The site on this target poses a mixed chemical problem. Much of it is nonpolar, built from leucine, isoleucine, valine and proline, which reward a binder that covers them with greasy side chains. Interspersed among these are acidic, histidine and serine side chains, which call for charge or hydrogen bonding. A good binder has to satisfy both without putting the wrong chemistry in either place.

The target was a minor tail protein from Wilnyevirus, possibly one domain of it, and the binder was a nanobody. Nothing here was measured: structures and outcomes alike were computed, each outcome resting on how a model scored the interface. Residues are numbered sequentially along each chain shown.

Target: MSWQVELTKSLDEEGIVAYDVLDSTGHSLRVDVGTRQAIEIYRRGSAIGFSILEWDETGGLISEEHHTSIGLGEPTPVTIPLLVDITTSIYSEYE

Starting nanobody: QVQLVESGGGSVQAGGSLRLSCVASGDLSNVLQYGWFRQAPGKEREGVAALYPSKGSTYYADSVKGRFTVSLDNAKNTVYLQMNSLKPEDTALYYCAAITRTLDSSGRPIYDPYWGQGTQVTVSA

Here is the predicted structure of the unmutated complex.
Amino acid sequence: MSWQVELTKSLDEEGIVAYDVLDSTGHSLRVDVGTRQAIEIYRRGSAIGFSILEWDETGGLISEEHHTSIGLGEPTPVTIPLLVDITTSIYSEYE
Amino acid sequence: QVQLVESGGGSVQAGGSLRLSCVASGDLSNVLQYGWFRQAPGKEREGVAALYPSKGSTYYADSVKGRFTVSLDNAKNTVYLQMNSLKPEDTALYYCAAITRTLDSSGRPIYDPYWGQGTQVTVSA
Repeated sequence: MSWQVELTKSLDEEGIVAYDVLDSTGHSLRVDVGTRQAIEIYRRGSAIGFSILEWDETGGLISEEHHTSIGLGEPTPVTIPLLVDITTSIYSEYE
Repeated sequence: QVQLVESGGGSVQAGGSLRLSCVASGDLSNVLQYGWFRQAPGKEREGVAALYPSKGSTYYADSVKGRFTVSLDNAKNTVYLQMNSLKPEDTALYYCAAITRTLDSSGRPIYDPYWGQGTQVTVSA
């Protein structure tokens, strides 16, 4: 079971919907926030990164800003609760 | 800043028990989570157990659930890992970690891990 599936499930328990984005480097997760923004959650090396994406009214991507990261290796049931806490903290900034 | 010092590692036969200790010092007011991680040669460091002091919640890797127990003695600022029914697969360097949550000047959270030096656990068949 991938860490993306485990995190998606845990976020759903908190009322936060996450969805997969797949590219040539692998999976990331997105959580839509605000009007035209999303949290992108991704793994780079030993770290999980959290960035904010923003689109204009026509759907063009206008920015990707690094928000935070944490270097604890591949997420597991031990570290997923921390990633949920980080995600919910960012999510609350847009409510 | 957080400092962590582990102790209690050693060699034991399969089926045996060990108790690891981690004394935390420095500014502990922002510690969100204490954890135990382990790393065997040639493998990526993996989370073993975590404890969240505010709620007392604990979490365990599936491979150790039911055998290992993490606990915190607030009076001594010491995190413990009780390891029972040890297996050769538990052989690794065990690290204590503390994850702090602080706010930057803009009010955004910053998450920082702090690590101990590690203590070796070796389980022979």

On the target, P81, L82, D85, I86, S89 and E93 lie in helices, E65 to I70 in a strand, and G71 and L72 in a loop. The starting nanobody was the first reference. Each mutant was compared with the reference of the moment, and replaced it only if predicted to be better.

### D112E

As far as binding the target went, D112E was predicted to be neutral, and the reference stayed. D112, in the binder's CDR3, made only marginal contact with the target's I70, and E112 did the same. The mutation kept the negative charge and added a little length, so the small effect is unsurprising.

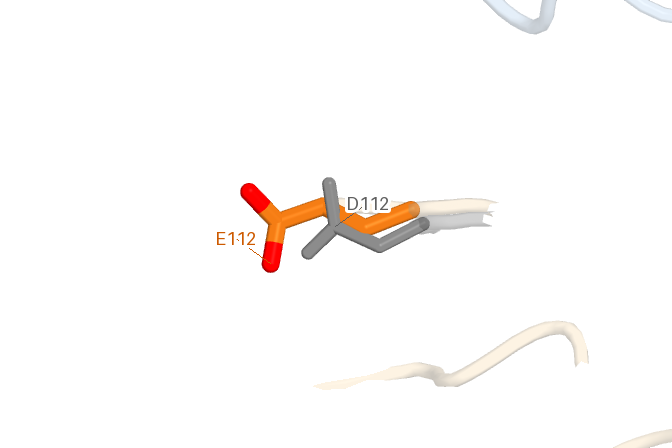
Close-up of D112E, with the old side chain in gray and the new one in orange; no target residue (blue in these views) is close enough to be drawn. Throughout, dashed lines are the polar contacts of just the one model drawn; some don't hold up in repeat predictions, and the text doesn't count them.

### L32R/Y111R

The model suggested that L32R/Y111R left affinity for the target far lower than before, so neither mutation was kept. In the reference, L32 in CDR1 lightly touched L82 and D85, while Y111 in CDR3 packed against I86. The mutant's interface could not be modelled dependably. Arginine's charge probably suited I86 less well than tyrosine's ring, but the pair does not show which mutation did the harm.

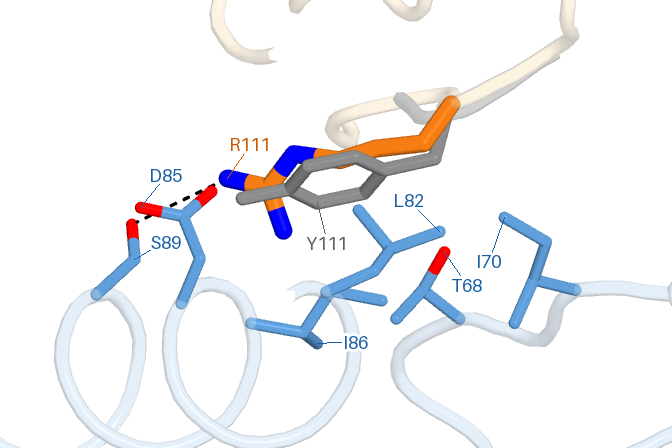
Close-up of Y111R, with target residues T68, I70, L82, D85, I86 and S89.

### L32I/R101V

With L32I/R101V in the sequence, predicted affinity was essentially unchanged, and the reference stayed. I32 kept a slight contact with L82 but not with D85. In CDR3, R101 had hydrogen-bonded to S89, and V101 found no lasting partner. Elsewhere, the binder's K55 formed a salt bridge with D85 and Y111 packed on I70. These new contacts may have offset the lost hydrogen bond.

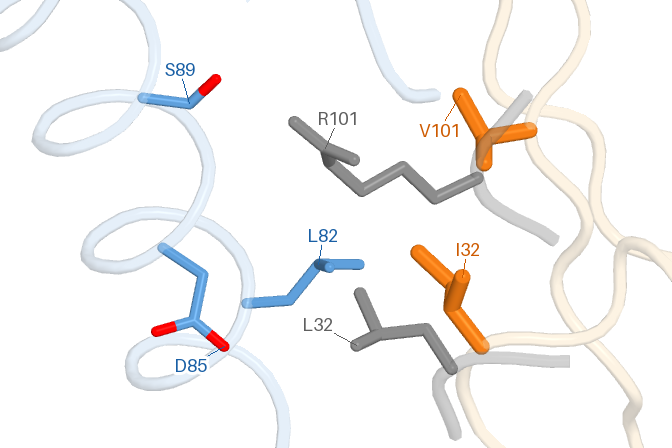
Close-up of L32I and R101V, with target residues L82, D85 and S89.

### R101K/Y111K/D112S

Predicted engagement of the target by the R101K/Y111K/D112S variant waned severely, and the reference stayed. The mutations replaced R101, the partner of S89; Y111, which packed on I86; and D112, which had only grazed I70. No trustworthy interface emerged for the mutant. A charged lysine was probably a poor match for I86, though three simultaneous mutations leave the blame unassigned.

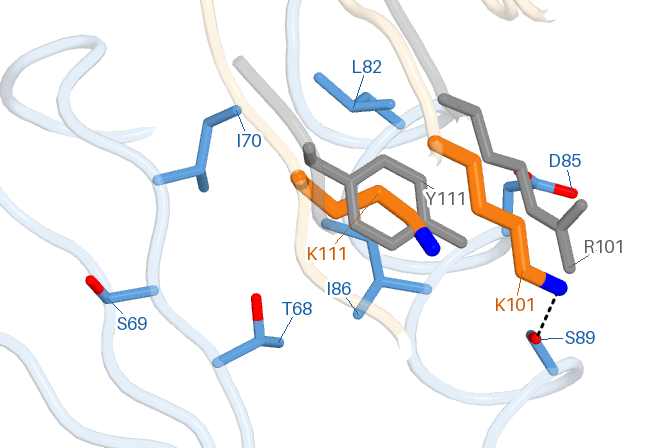
Close-up of Y111K and R101K, with target residues T68, S69, I70, L82, D85, I86 and S89.

### Y111D

As far as binding the target went, Y111D was predicted to be strongly detrimental, and it was not carried forward. Here position 111 was tested alone. Tyrosine had packed on I86, whereas the model could not place the aspartate mutant with any certainty. The likely reason is that a small, negatively charged side chain cannot replace an aromatic ring against a nonpolar isoleucine.

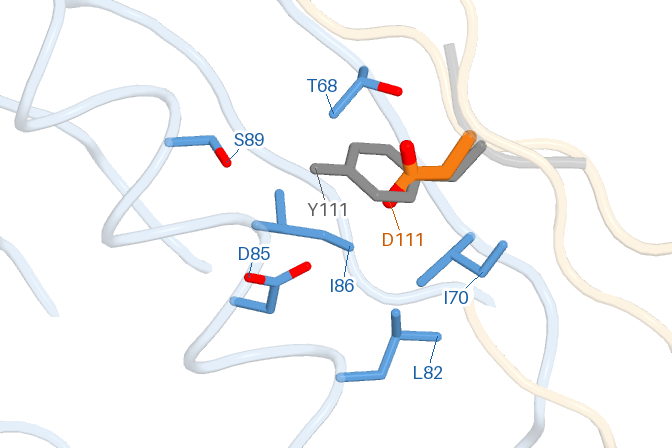
Close-up of Y111D, with target residues T68, I70, L82, D85, I86 and S89.

### I99R/Y111W

The model suggested that I99R/Y111W left affinity far lower than before, and the reference stayed. I99, in CDR3, had packed on L72 and L82, and Y111 on I86. The mutant's own arrangement at the interface was too uncertain to interpret. Placing a charge where I99 had met two leucines is a plausible cost, but tryptophan's extra bulk may also have contributed.

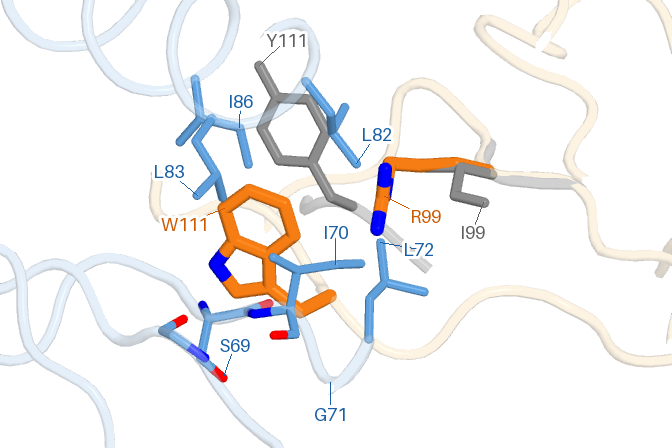
Close-up of Y111W and I99R, laid onto the earlier design's pose, with target residues I48, S69, I70, G71, L72, L82, L83 and I86.

### P113T

With P113T in place, predicted affinity was about the same, and the reference stayed. P113, near the end of CDR3, had packed on I70. T113 made only slight contact with I70 and L72. The original proline contact was therefore probably worth little, since a smaller, more polar side chain could take its place without a clear penalty.

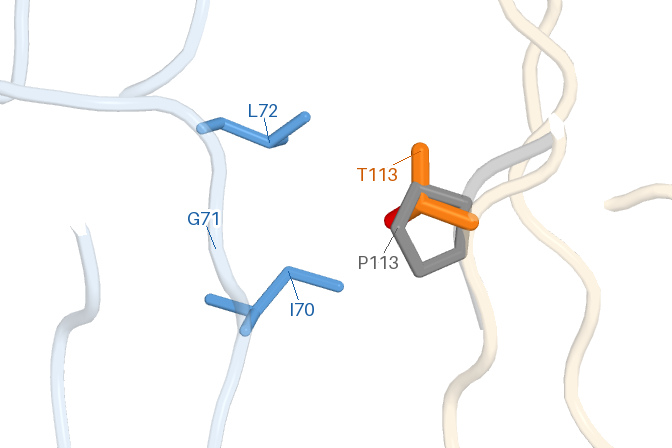
Close-up of P113T, with target residues I70, G71 and L72.

### R101L/R108Y/P113N

Predicted engagement of the target by the R101L/R108Y/P113N variant weakened, and the reference stayed. Three CDR3 contacts were at stake: R101 with S89, R108 with E65 and H67, and P113 with I70. The mutant's interface was not resolved reliably. Losing two positive charges, one of them paired with acidic E65, may have hurt, but the individual effects cannot be separated.

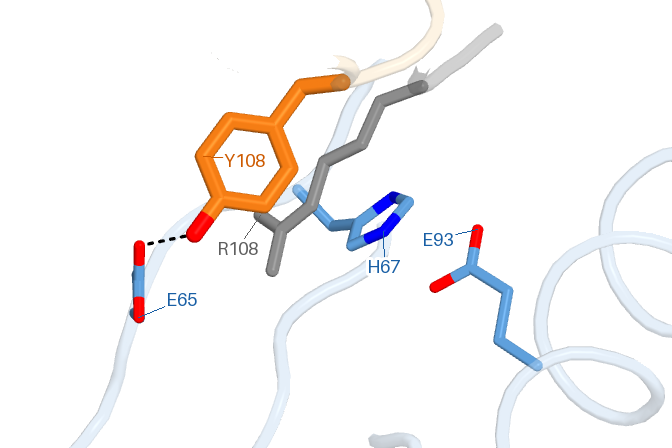
Close-up of R108Y, with target residues E65, H67 and E93.

### Q33Y/Y111F

As far as binding the target went, Q33Y/Y111F was predicted to be beneficial, and it became the new reference. In CDR1, Q33 had only brushed L82, while Y33 packed on it. F111 still packed on I86 and now also on S89. P109 gained contacts with S89 and E93, while P113 lost I70. The larger aromatic surface at position 33 probably suited L82, though the two mutations were not tested separately.

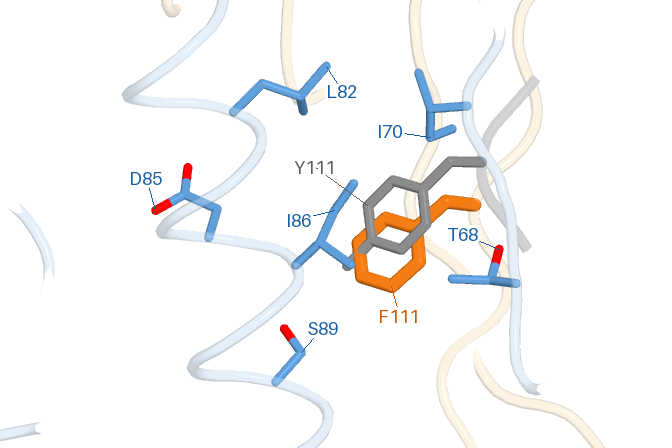
Close-up of Y111F, with target residues T68, I70, L82, D85, I86 and S89.

### A50V/P109L

The model suggested that A50V/P109L left affinity lower than before, so Q33Y/Y111F remained the reference. V50, in CDR2, packed on V78, which A50 had merely grazed. L109 kept S89 and E93 and made a backbone hydrogen bond to H67. Y33 also gained contacts with D85, but L32 and Y52 both stopped packing on L82. The contacts, gains and losses together, do not clearly explain the decline.

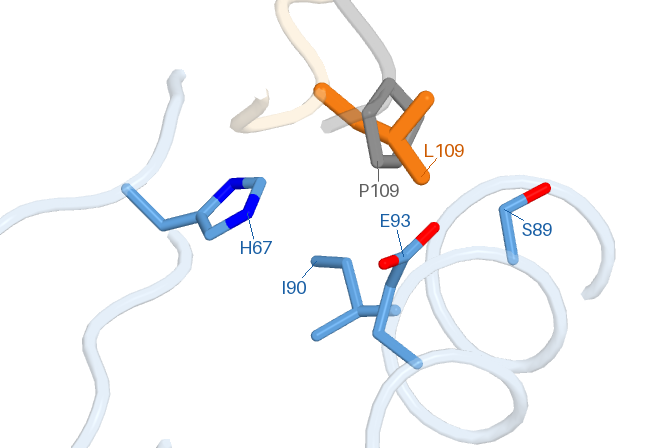
Close-up of P109L, with target residues H67, S89, I90 and E93.

### P113L

With P113L in the sequence, predicted affinity was far higher, and the mutant became the new reference. P113 had no lasting target contact in the Q33Y/Y111F background, whereas L113 packed on G71 and L72. This happened even though the binder's framework residue E44 lost its salt bridge with the target's R43. As a single mutation, it points to position 113 directly: a larger, flexible nonpolar side chain probably suited L72.

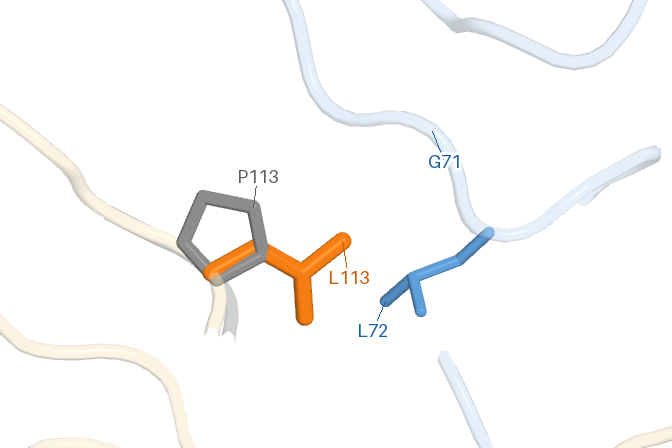
Close-up of P113L, with target residues G71 and L72.

### R108G

Predicted engagement of the target by the R108G variant persisted almost unchanged, and the reference stayed. R108 had formed a salt bridge with E65, hydrogen-bonded to H67 and to the backbone of H66, and packed on H67. G108 retained only a marginal contact with E93, and P109 no longer packed on H67. Despite its many contacts, the arginine therefore appeared to add little net predicted affinity, perhaps because it is a polar group that must give up water to bind.

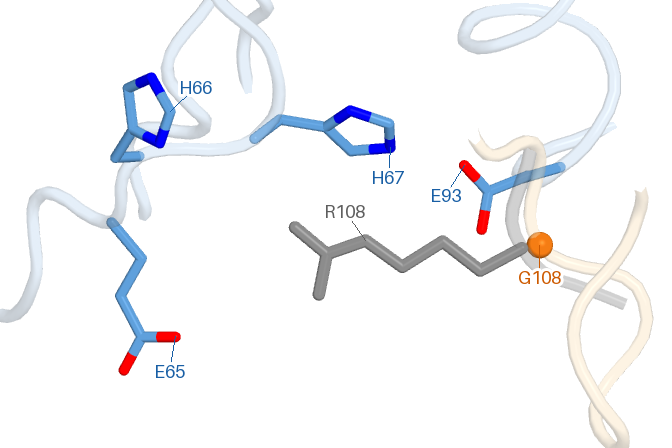
Close-up of R108G, with target residues E65, H66, H67 and E93.

### I110V

As far as binding the target went, I110V was predicted to be neutral, and the reference stayed. Position 110 lies in CDR3, but neither isoleucine nor valine made a lasting contact with the target. Removing a little nonpolar bulk there probably had nothing at the interface to disturb.

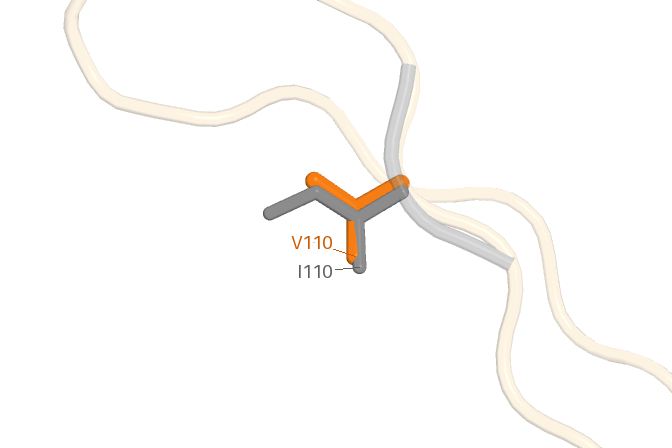
Close-up of I110V; no target residue is close enough to be drawn.

### Y52F/F111Y

The model suggested that Y52F/F111Y left affinity where it was, so the reference stayed. In CDR2, F52 still packed on P81 and L82 but lost tyrosine's hydrogen bond to the backbone of L82. Y111 kept T68 and I86, added I70, and hydrogen-bonded to S89. One hydroxyl was removed and another added, so their effects may have roughly cancelled.

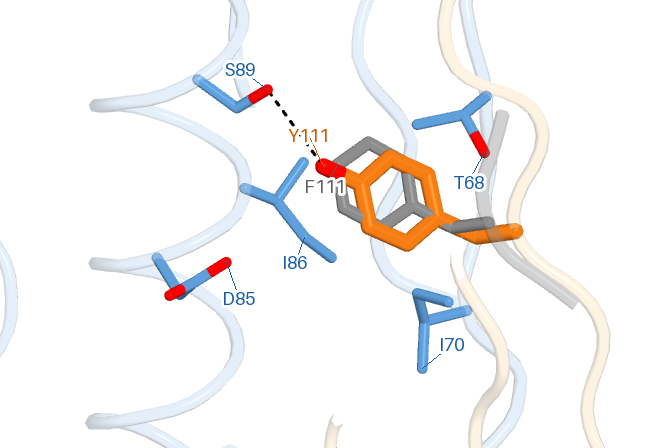
Close-up of F111Y, with target residues T68, I70, D85, I86 and S89.

### R101A/F111L/L113G

With R101A/F111L/L113G in place, predicted affinity was far lower, and the reference stayed. A101 lost the hydrogen bond to S89. L111 packed on I70 and I86 but no longer on T68 or S89, and G113 lost G71 and L72 altogether. P109 also let go of S89 and E93. Loss of side-chain bulk probably mattered, but the share owed to each mutation is unknown.

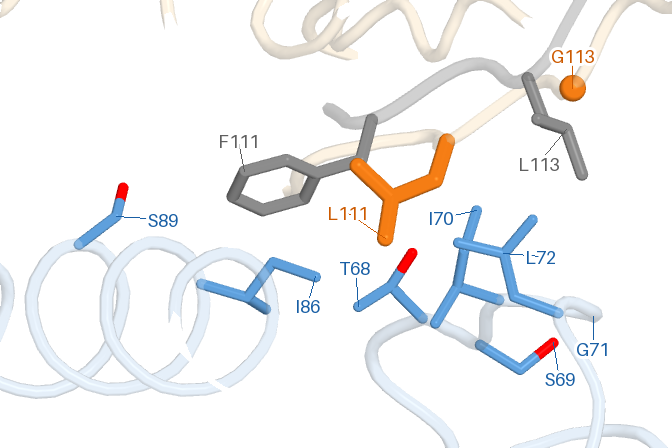
Close-up of F111L and L113G, with target residues T68, S69, I70, G71, L72, I86 and S89.

### Y52M/I99V/P109A

Predicted engagement of the target by the Y52M/I99V/P109A variant strengthened, and it became the new reference. M52 packed on P81 and D85, giving up L82 and the hydrogen bond to its backbone. V99 kept I70 and L82. A109 lost proline's packing but made a backbone hydrogen bond to E93, and Y33 hydrogen-bonded to the backbone of V78. Methionine and valine kept the surface nonpolar, but the contacts do not show which mutation helped.

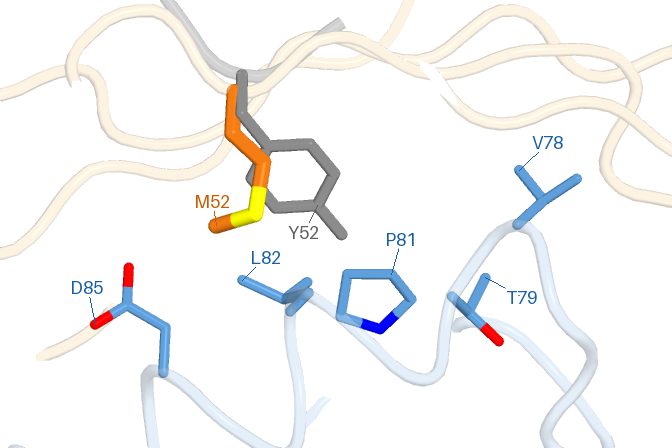
Close-up of Y52M, with target residues V78, T79, P81, L82 and D85.

### V99T/R108Y

As far as binding the target went, V99T/R108Y was predicted to be detrimental, and the reference stayed. T99 still packed on L82 but lost I70. Y108 gave up the salt bridge with E65 and the packing on H67, keeping only a faint contact with E93. Threonine's added polarity was probably less suited to I70, though tyrosine at 108 may share the blame.

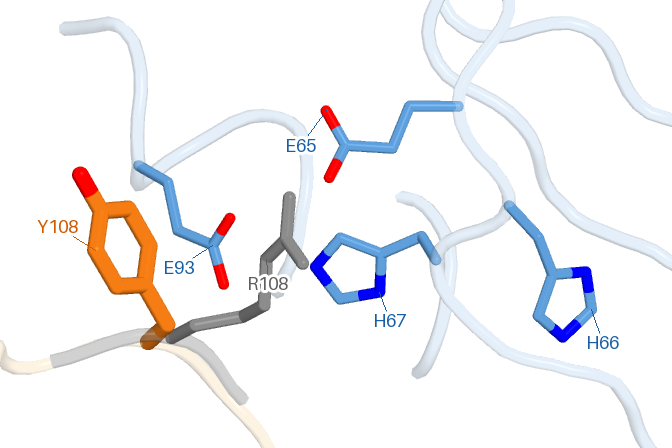
Close-up of R108Y, with target residues E65, H66, H67 and E93.

### The resulting design

The best design overall was the Y52M/I99V/P109A mutant, which also carried Q33Y, Y111F and P113L. It was predicted to bind far better than the starting nanobody, with a confidently modelled interface.

Final design: QVQLVESGGGSVQAGGSLRLSCVASGDLSNVLYYGWFRQAPGKEREGVAALMPSKGSTYYADSVKGRFTVSLDNAKNTVYLQMNSLKPEDTALYYCAAVTRTLDSSGRAIFDLYWGQGTQVTVSA

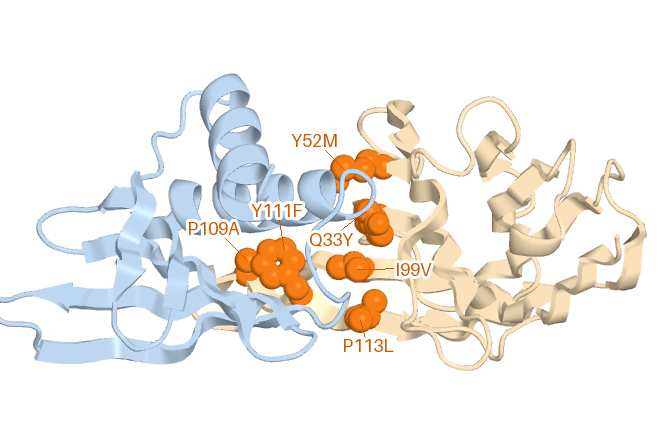
The whole final complex, with the target in pale blue, the binder in pale orange, and the side chains that differ from the start as orange spheres.

### What this target wants from a binder

The predictions favor a binder that covers the nonpolar surface with well-fitted nonpolar side chains. Position 113 gives the clearest lesson: leucine, packing on G71 and L72, was a large predicted gain on its own, while threonine was no better than the original proline.

Position 111 wants an aromatic ring of moderate size against I86. Phenylalanine and tyrosine both served. Aspartate alone was severely detrimental, and arginine, lysine, tryptophan and leucine all appeared in mutants that fared far worse, though alongside other mutations. Position 99 seems to want a compact nonpolar residue for I70 and L82. Valine was carried forward, whereas arginine and threonine appeared in losing combinations.

Tyrosine at 33 and methionine at 52 sit well against L82 and P81 respectively, but both arrived with other mutations, so their own contributions remain uncertain. The same is true of alanine at 109.

Polar contacts need more caution. In the final model, R101 pairs with D85 and S89, which makes it reasonable to keep, yet valine was tolerated there in one pair. R108 pairs with E65, but glycine cost little, so a visible salt bridge is not proof of a large contribution. Above all, the predictions advise against placing charge at 111, and they give reason to be wary of charge at 99 and of losing nonpolar bulk at 113.